Target: MGMT family protein from Thermoprotei, possibly a single domain of it: MARRSIGAEAIEEAVYILLMLIPLGRVTTYSSLARTLGISPRTVGRILSRNRNIVVIPCHRVVMRDGRIGGYTPGGVGIKKRLLELEGVRFRGDRVDPGCVIDIAEMLGVGRRSRAPNI

Starting binder, a 69-residue minibinder: NKEKIKKILLEHKEKKYKELIKEYGLHELGELIFKLFKKLIEQGAPYSLEQIDKVFDRYKNFAEKVKKQ

Modelled complex:
Amino acid sequence: MARRSIGAEAIEEAVYILLMLIPLGRVTTYSSLARTLGISPRTVGRILSRNRNIVVIPCHRVVMRDGRIGGYTPGGVGIKKRLLELEGVRFRGDRVDPGCVIDIAEMLGVGRRSRAPNI
Amino acid sequence: NKEKIKKILLEHKEKKYKELIKEYGLHELGELIFKLFKKLIEQGAPYSLEQIDKVFDRYKNFAEKVKKQ
Repeated sequence: MARRSIGAEAIEEAVYILLMLIPLGRVTTYSSLARTLGISPRTVGRILSRNRNIVVIPCHRVVMRDGRIGGYTPGGVGIKKRLLELEGVRFRGDRVDPGCVIDIAEMLGVGRRSRAPNI
Repeated sequence: NKEKIKKILLEHKEKKYKELIKEYGLHELGELIFKLFKKLIEQGAPYSLEQIDKVFDRYKNFAEKVKKQ
């Protein structure tokens, strides 16, 4: 019987624990979690969709790089936006204010989004 | 004063967290958690002690699970 490997389980826990560090009134992004852990943003989204502890693990605090909200399993985008607004996250239209966004990878100095070419 | 006491309490949690990282052997994950936590504190993140405890407990529980394998 196949079991999920410790490496995959560790990546999943890393996503959850890093997300638990995002404070009230702030959000992070799928891409920054992905870059921090060396996985794809789609894999981050899949891990978050499997979260069964939404009280402790604030998966609603993960948005797209450009500030668009994206999906939210327990009640969809409308519930996610309302939760973020109640927590003090500011919006410019349908996008989170960039001042509320924590780029985890940039903060940790890992996986820069771009590197200037040497040439 | 209140801010000094809060700082001392947060430093105590930081020390315990470092000890758990060494003891349970999930060094890469523990270093990422600790580094992010420290940087967010330096930027004024308004963590409650309860929030810090929940992070600590989840890491500890996972580390113990891995150790048993």

Nothing here is measured in a lab: the structures are predicted, and each effect is judged by how the computed interface scores.

## Round 1: position 40

Q: What does L40V do to the starting binder?

A: It scores far below the start. Leu40, in the binder's second helix, rests against the target's Leu21, Ile102 and Met107, and with valine the complex can no longer be modelled with confidence. Valine is shorter and less suited to a helix, so it may fail to fill this hydrophobic site.

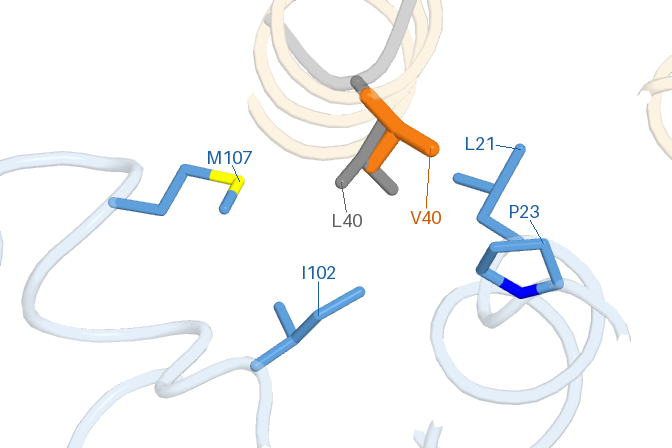
L40V beside the target's Leu21, Ile102 and Met107, with the old side chain gray, the new one orange and target residues blue. In every panel, a dashed line is a polar contact in that particular model; the description keeps to bonds found in a majority of the models.

## Round 2: position 40

Q: How does L40E fare at the same spot?

A: This too scores far below the start, with no reliable placement of the binder. Glutamate has the length that valine lacks, but would put a charge among nonpolar side chains. The two results suggest that the site needs both reach and hydrophobicity.

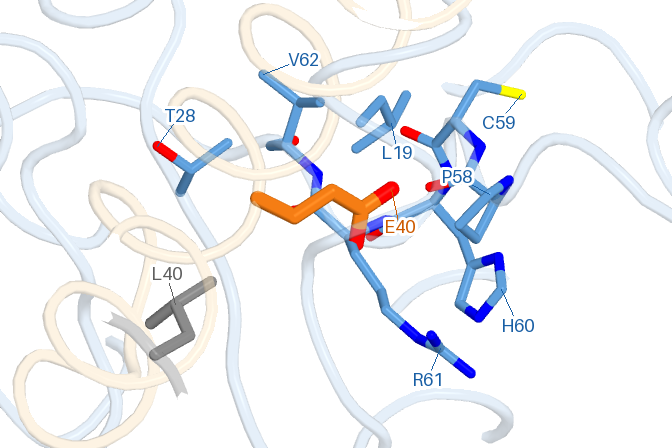
L40E, laid onto the earlier design's pose, with the target's Leu19, Thr28 and Pro58 to Val62.

## Round 3: positions 51 and 62

Q: What happens with Q51M+F62N, both in the third helix?

A: The pair scores far below the start, and the binder's position becomes uncertain. Gln51 has no consistent target contact, whereas Phe62 lies across the target's Glu9, Ala10 and Glu13. Trading that broad ring for a small polar group is the likelier cause, though neither mutation is tested alone.

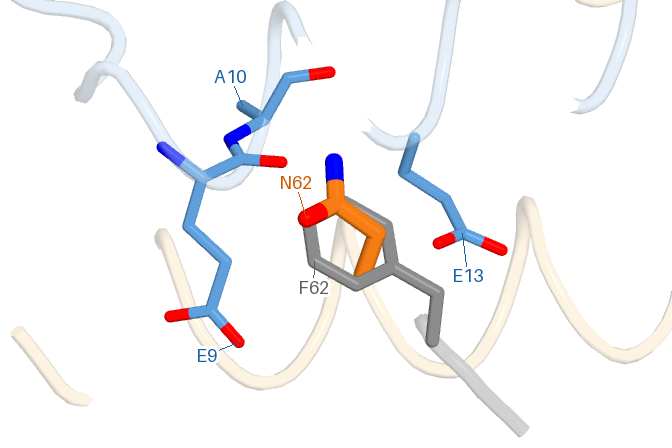
F62N with the target's Glu9, Ala10 and Glu13.

## Round 4: position 59

Q: What is the effect of Y59L?

A: It scores above the start and becomes the working design. Tyr59, in the third helix, only grazes the target's Ile17, while leucine packs against it. A compact aliphatic side chain may fit beside this isoleucine more easily than a large ring with a hydroxyl.

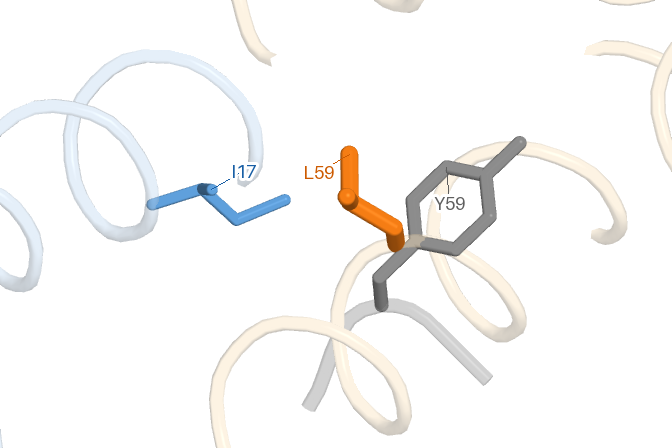
Y59L with the target's Ile17.

## Round 5: positions 39 and 47

Q: How does K39A+Y47N compare with the working design?

A: It scores about level and is not kept. Ala39, like the lysine it replaces, contacts the target's Met107. In the binder's loop, Tyr47 packs against the target's Leu21 and hydrogen-bonds to its backbone, but asparagine only brushes Leu21 and Pro23.

Neighboring shifts may compensate. The binder's Pro46 takes over from Ala45 against the target's Pro23, Gln43 reaches the target's Met107, and Gln51 hydrogen-bonds to the backbone of the target's Met20.

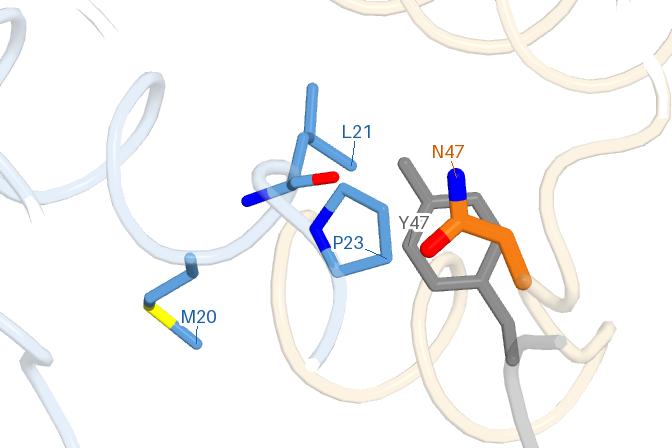
Y47N with the target's Met20, Leu21 and Pro23.

## Round 6: positions 28 and 58

Q: What comes of E28K+R58P?

A: The variant scores far below the working design. Binder position 28 makes no lasting target contact either way. Arg58 forms a salt bridge with the target's Glu13 and lies along Ile17 and Met20, and proline loses all of this. Proline can also distort the third helix, making R58P the stronger suspect.

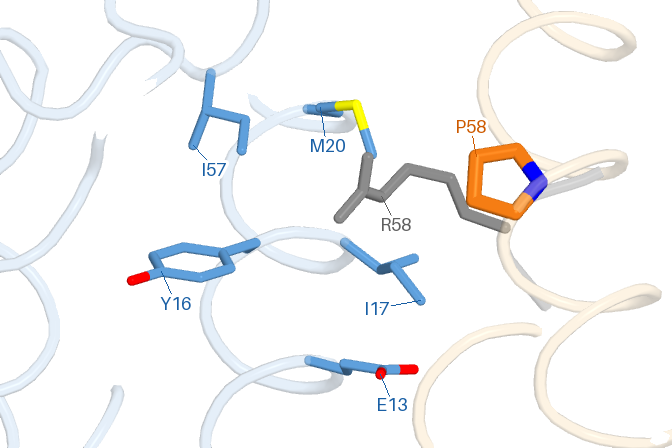
R58P with the target's Glu13, Tyr16, Ile17, Met20 and Ile57.

## Round 7: positions 28 and 58

Q: And what of E28N+R58Y?

A: It also scores far below the working design, and yields no dependable model of the complex. Tyrosine fits a helix better than proline but cannot form a salt bridge with the target's Glu13. Arginine's long stem and positive tip probably both matter, although both replacements come with a change at position 28.

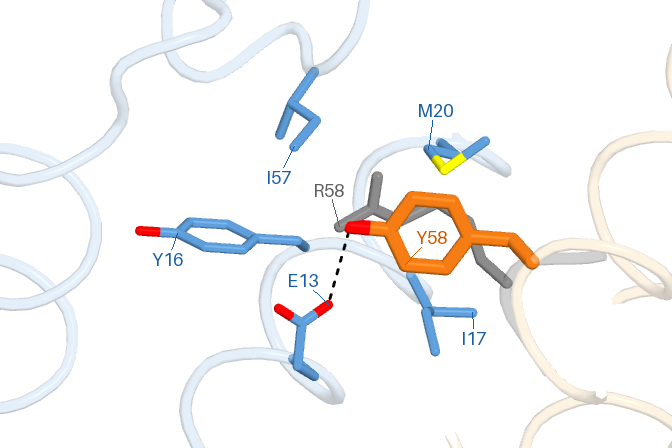
R58Y with the target's Glu13, Tyr16, Ile17, Met20 and Ile57.

## Round 8: positions 28 and 59

Q: Where does E28K+L59Y land?

A: It scores roughly even with the working design, which stays. Lys28 has no stable target contact, and the restored Tyr59 again just skims the target's Ile17. Either lysine offsets the reversal or leucine's advantage is not robust. Since E28K is tolerated here, proline looks more responsible for round 6.

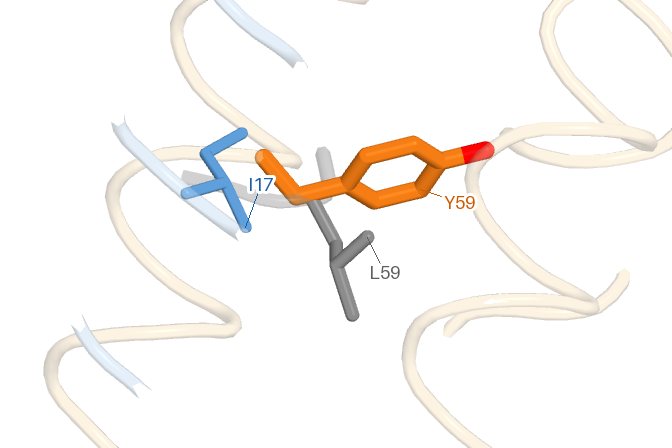
L59Y with the target's Ile17.

## Round 9: positions 47 and 54

Q: What does Y47H+K54R bring?

A: It scores below the working design. His47 keeps the hydrogen bond to the backbone of the target's Leu21 but loses tyrosine's packing there. Arg54, like lysine, scarcely meets the target's Met20. The binder's Ala45 also leaves the target's Pro23, and Leu32 leaves the target's Leu108. Lost packing without the compensation of round 5 could explain the drop, but the two mutations cannot be separated.

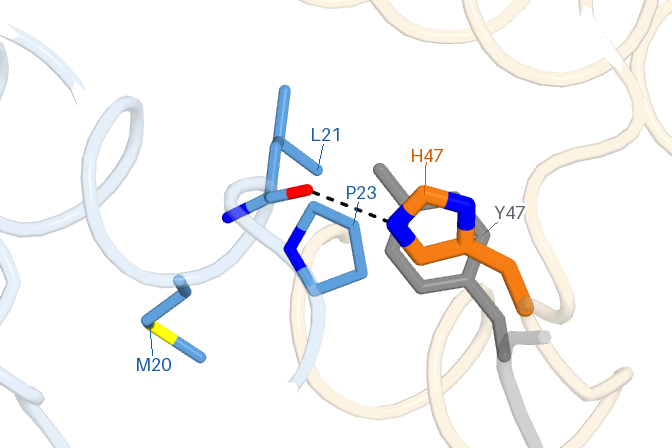
Y47H with the target's Met20, Leu21 and Pro23.

## Round 10: position 27

Q: What follows from H27D?

A: The variant scores about the same as the working design and is not carried forward. His27, in a binder loop, rests on the target's Ile6, and aspartate gives up that contact. It therefore appears to contribute little.

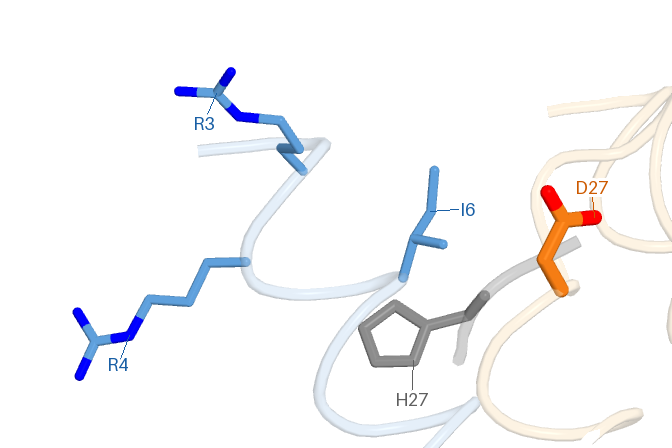
H27D with the target's Arg3, Arg4 and Ile6.

## Round 11: positions 35 and 54

Q: How does K35N+K54Q turn out?

A: It scores above the working design and replaces it, retaining Y59L. Lys35, in the second helix, packs against the target's Leu108 and hydrogen-bonds to its backbone, while asparagine hardly reaches it. Gln54 makes only glancing contact with the target's Met20 and Val56, and the binder's Leu59 no longer packs on the target's Ile17.

These contacts do not explain the gain. Removing two positive charges beside nonpolar target residues might help, but neither mutation can be credited alone.

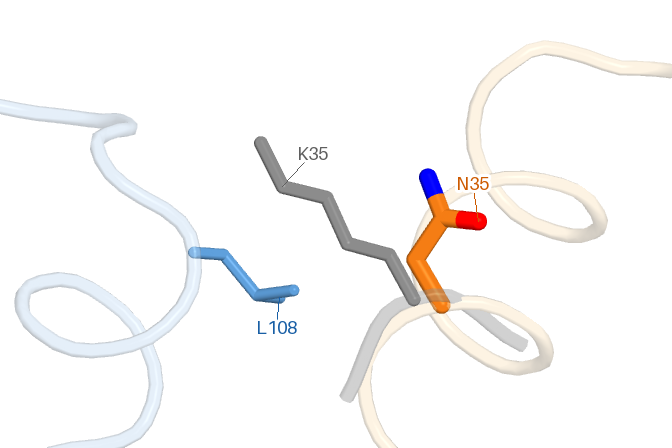
K35N with the target's Leu108.

## Round 12: position 28

Q: What does E28D do to this working design?

A: It scores below it. Neither acid holds a target contact, and the binder even gains packing, with Leu29 on the target's Ala14 and Leu59 on the target's Ile17. The cause may lie within the binder, since aspartate generally supports a helix less well than glutamate or the lysine tolerated earlier.

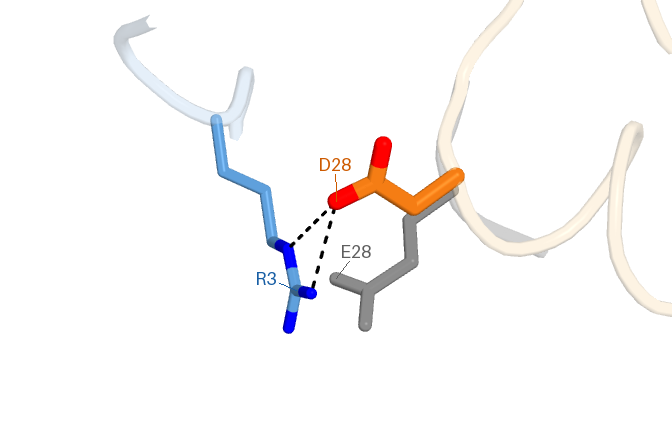
E28D with the target's Arg3.

## Round 13: positions 33 and 39

Q: How does the second helix take I33Y+K39I?

A: The pair scores far below the working design. Tyr33 meets the same target residues as isoleucine, Ala14, Ile17 and Leu18, and Ile39 still meets the target's Met107. Elsewhere, Leu59 regains the target's Ile17, but the binder's His27, Leu29 and Leu40 lose the target's Ile6, Leu37 and Leu21, respectively. A bulky tyrosine may wedge the helix out of place, though Ile39 could contribute.

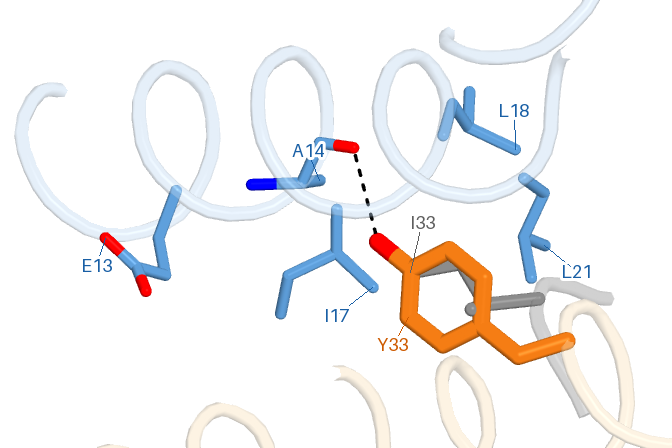
I33Y with the target's Glu13, Ala14, Ile17, Leu18 and Leu21.

## Round 14: positions 28 and 35

Q: What is the result of E28D+N35E?

A: It scores far below the working design. Glu35 packs on the target's Leu108 and forms a salt bridge with Arg115, while Asp28 skims the target's Ser114 to Ala116. The binder's Leu59 and Gln69 gain packing, and Lys65 loses the target's Ala10.

E28D is already unfavorable alone, and the larger drop suggests that N35E adds a cost. The contacts do not reveal why, but a new salt bridge is evidently no guarantee of improvement.

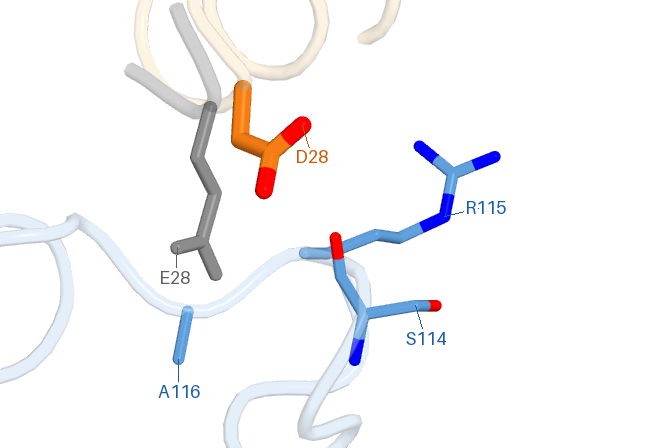
E28D with the target's Ser114, Arg115 and Ala116.

## Round 15: positions 12 and 27

Q: What happens with H12K+H27F?

A: This variant scores far below the working design. Position 12, in the binder's first helix, has no regular target contact as either residue, and Phe27 loses histidine's contact with the target's Ile6. The binder's Ile33 slips off the target's Ala14 and Leu18, Leu29 moves from the target's Leu37 to Ala14, and Leu40 and Leu59 gain packing. Losing Ile6 was tolerated with H27D, so that alone is an unlikely cause.

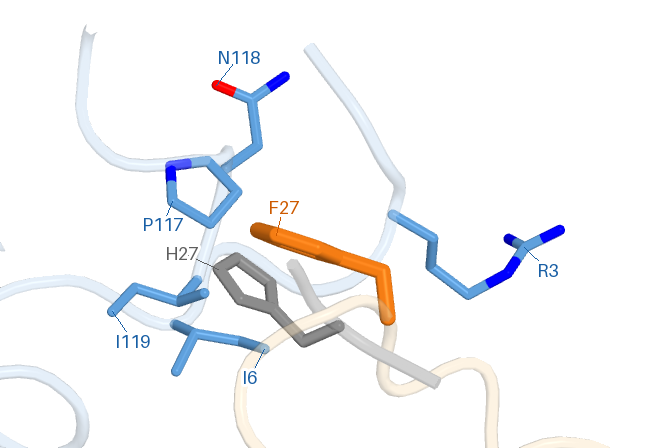
H27F with the target's Arg3, Ile6 and Pro117 to Ile119.

## Round 16: position 12

Q: What does H12K do on its own?

A: Alone, it scores far below the working design, which could account for round 15 and leaves the effect of H27F unknown. Lys12 makes no steady target contact, and the binder's Lys39, Leu59 and Gln69 actually gain contacts. The interface offers no explanation; His12 may help maintain the binder's own fold.

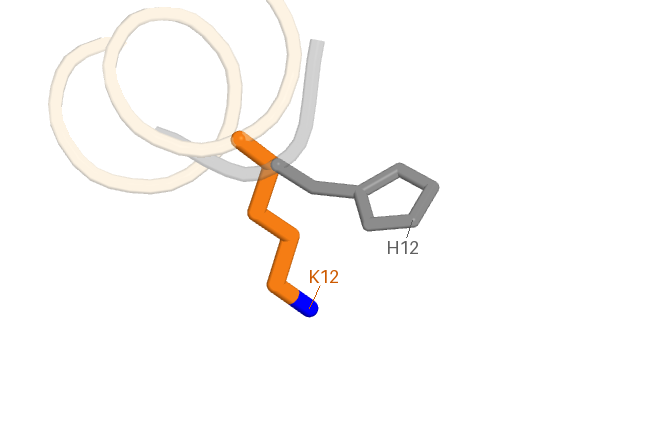
H12K, with no target residue close enough to be drawn.

## The resulting design

The best design comes from round 11 and carries K35N+K54Q+Y59L. It scores far above the start, with a confidently predicted interface.

Final sequence: NKEKIKKILLEHKEKKYKELIKEYGLHELGELIFNLFKKLIEQGAPYSLEQIDQVFDRLKNFAEKVKKQ

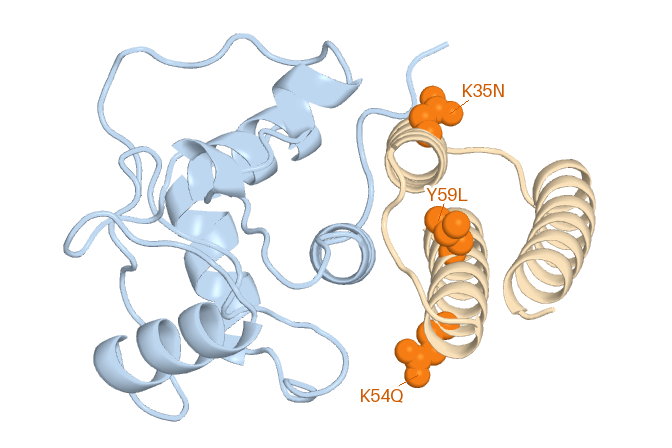
The whole final complex, with the target pale blue, the binder pale orange and the side chains that differ from the start as orange spheres.

## What this target wants

The predictions favor a hydrophobic face on the binder's second helix. Leu32, Ile33, Leu36, Phe37 and Leu40 cover a target surface that includes Ile17, Leu18, Leu21, Met107 and Leu108. The clearest evidence is for leucine at position 40, while positions 32, 36 and 37 are untested.

On the third helix, they favor a long, positive Arg58 facing the target's Glu13 and a broad, nonpolar Phe62 over the target's Ala10 and Ala14, both inferred from paired mutations. Leucine at 59 has a less certain advantage, and neutral polar residues at 35 and 54 are favored as a pair. Tyr47 supplies packing and a backbone hydrogen bond at the target's Leu21, though the loop can adjust without it.

The predictions argue against shortening or charging position 40 and, more tentatively, against a bulky ring at 33. They also disfavor aspartate at 28 and lysine at 12, even though neither position normally contacts the target.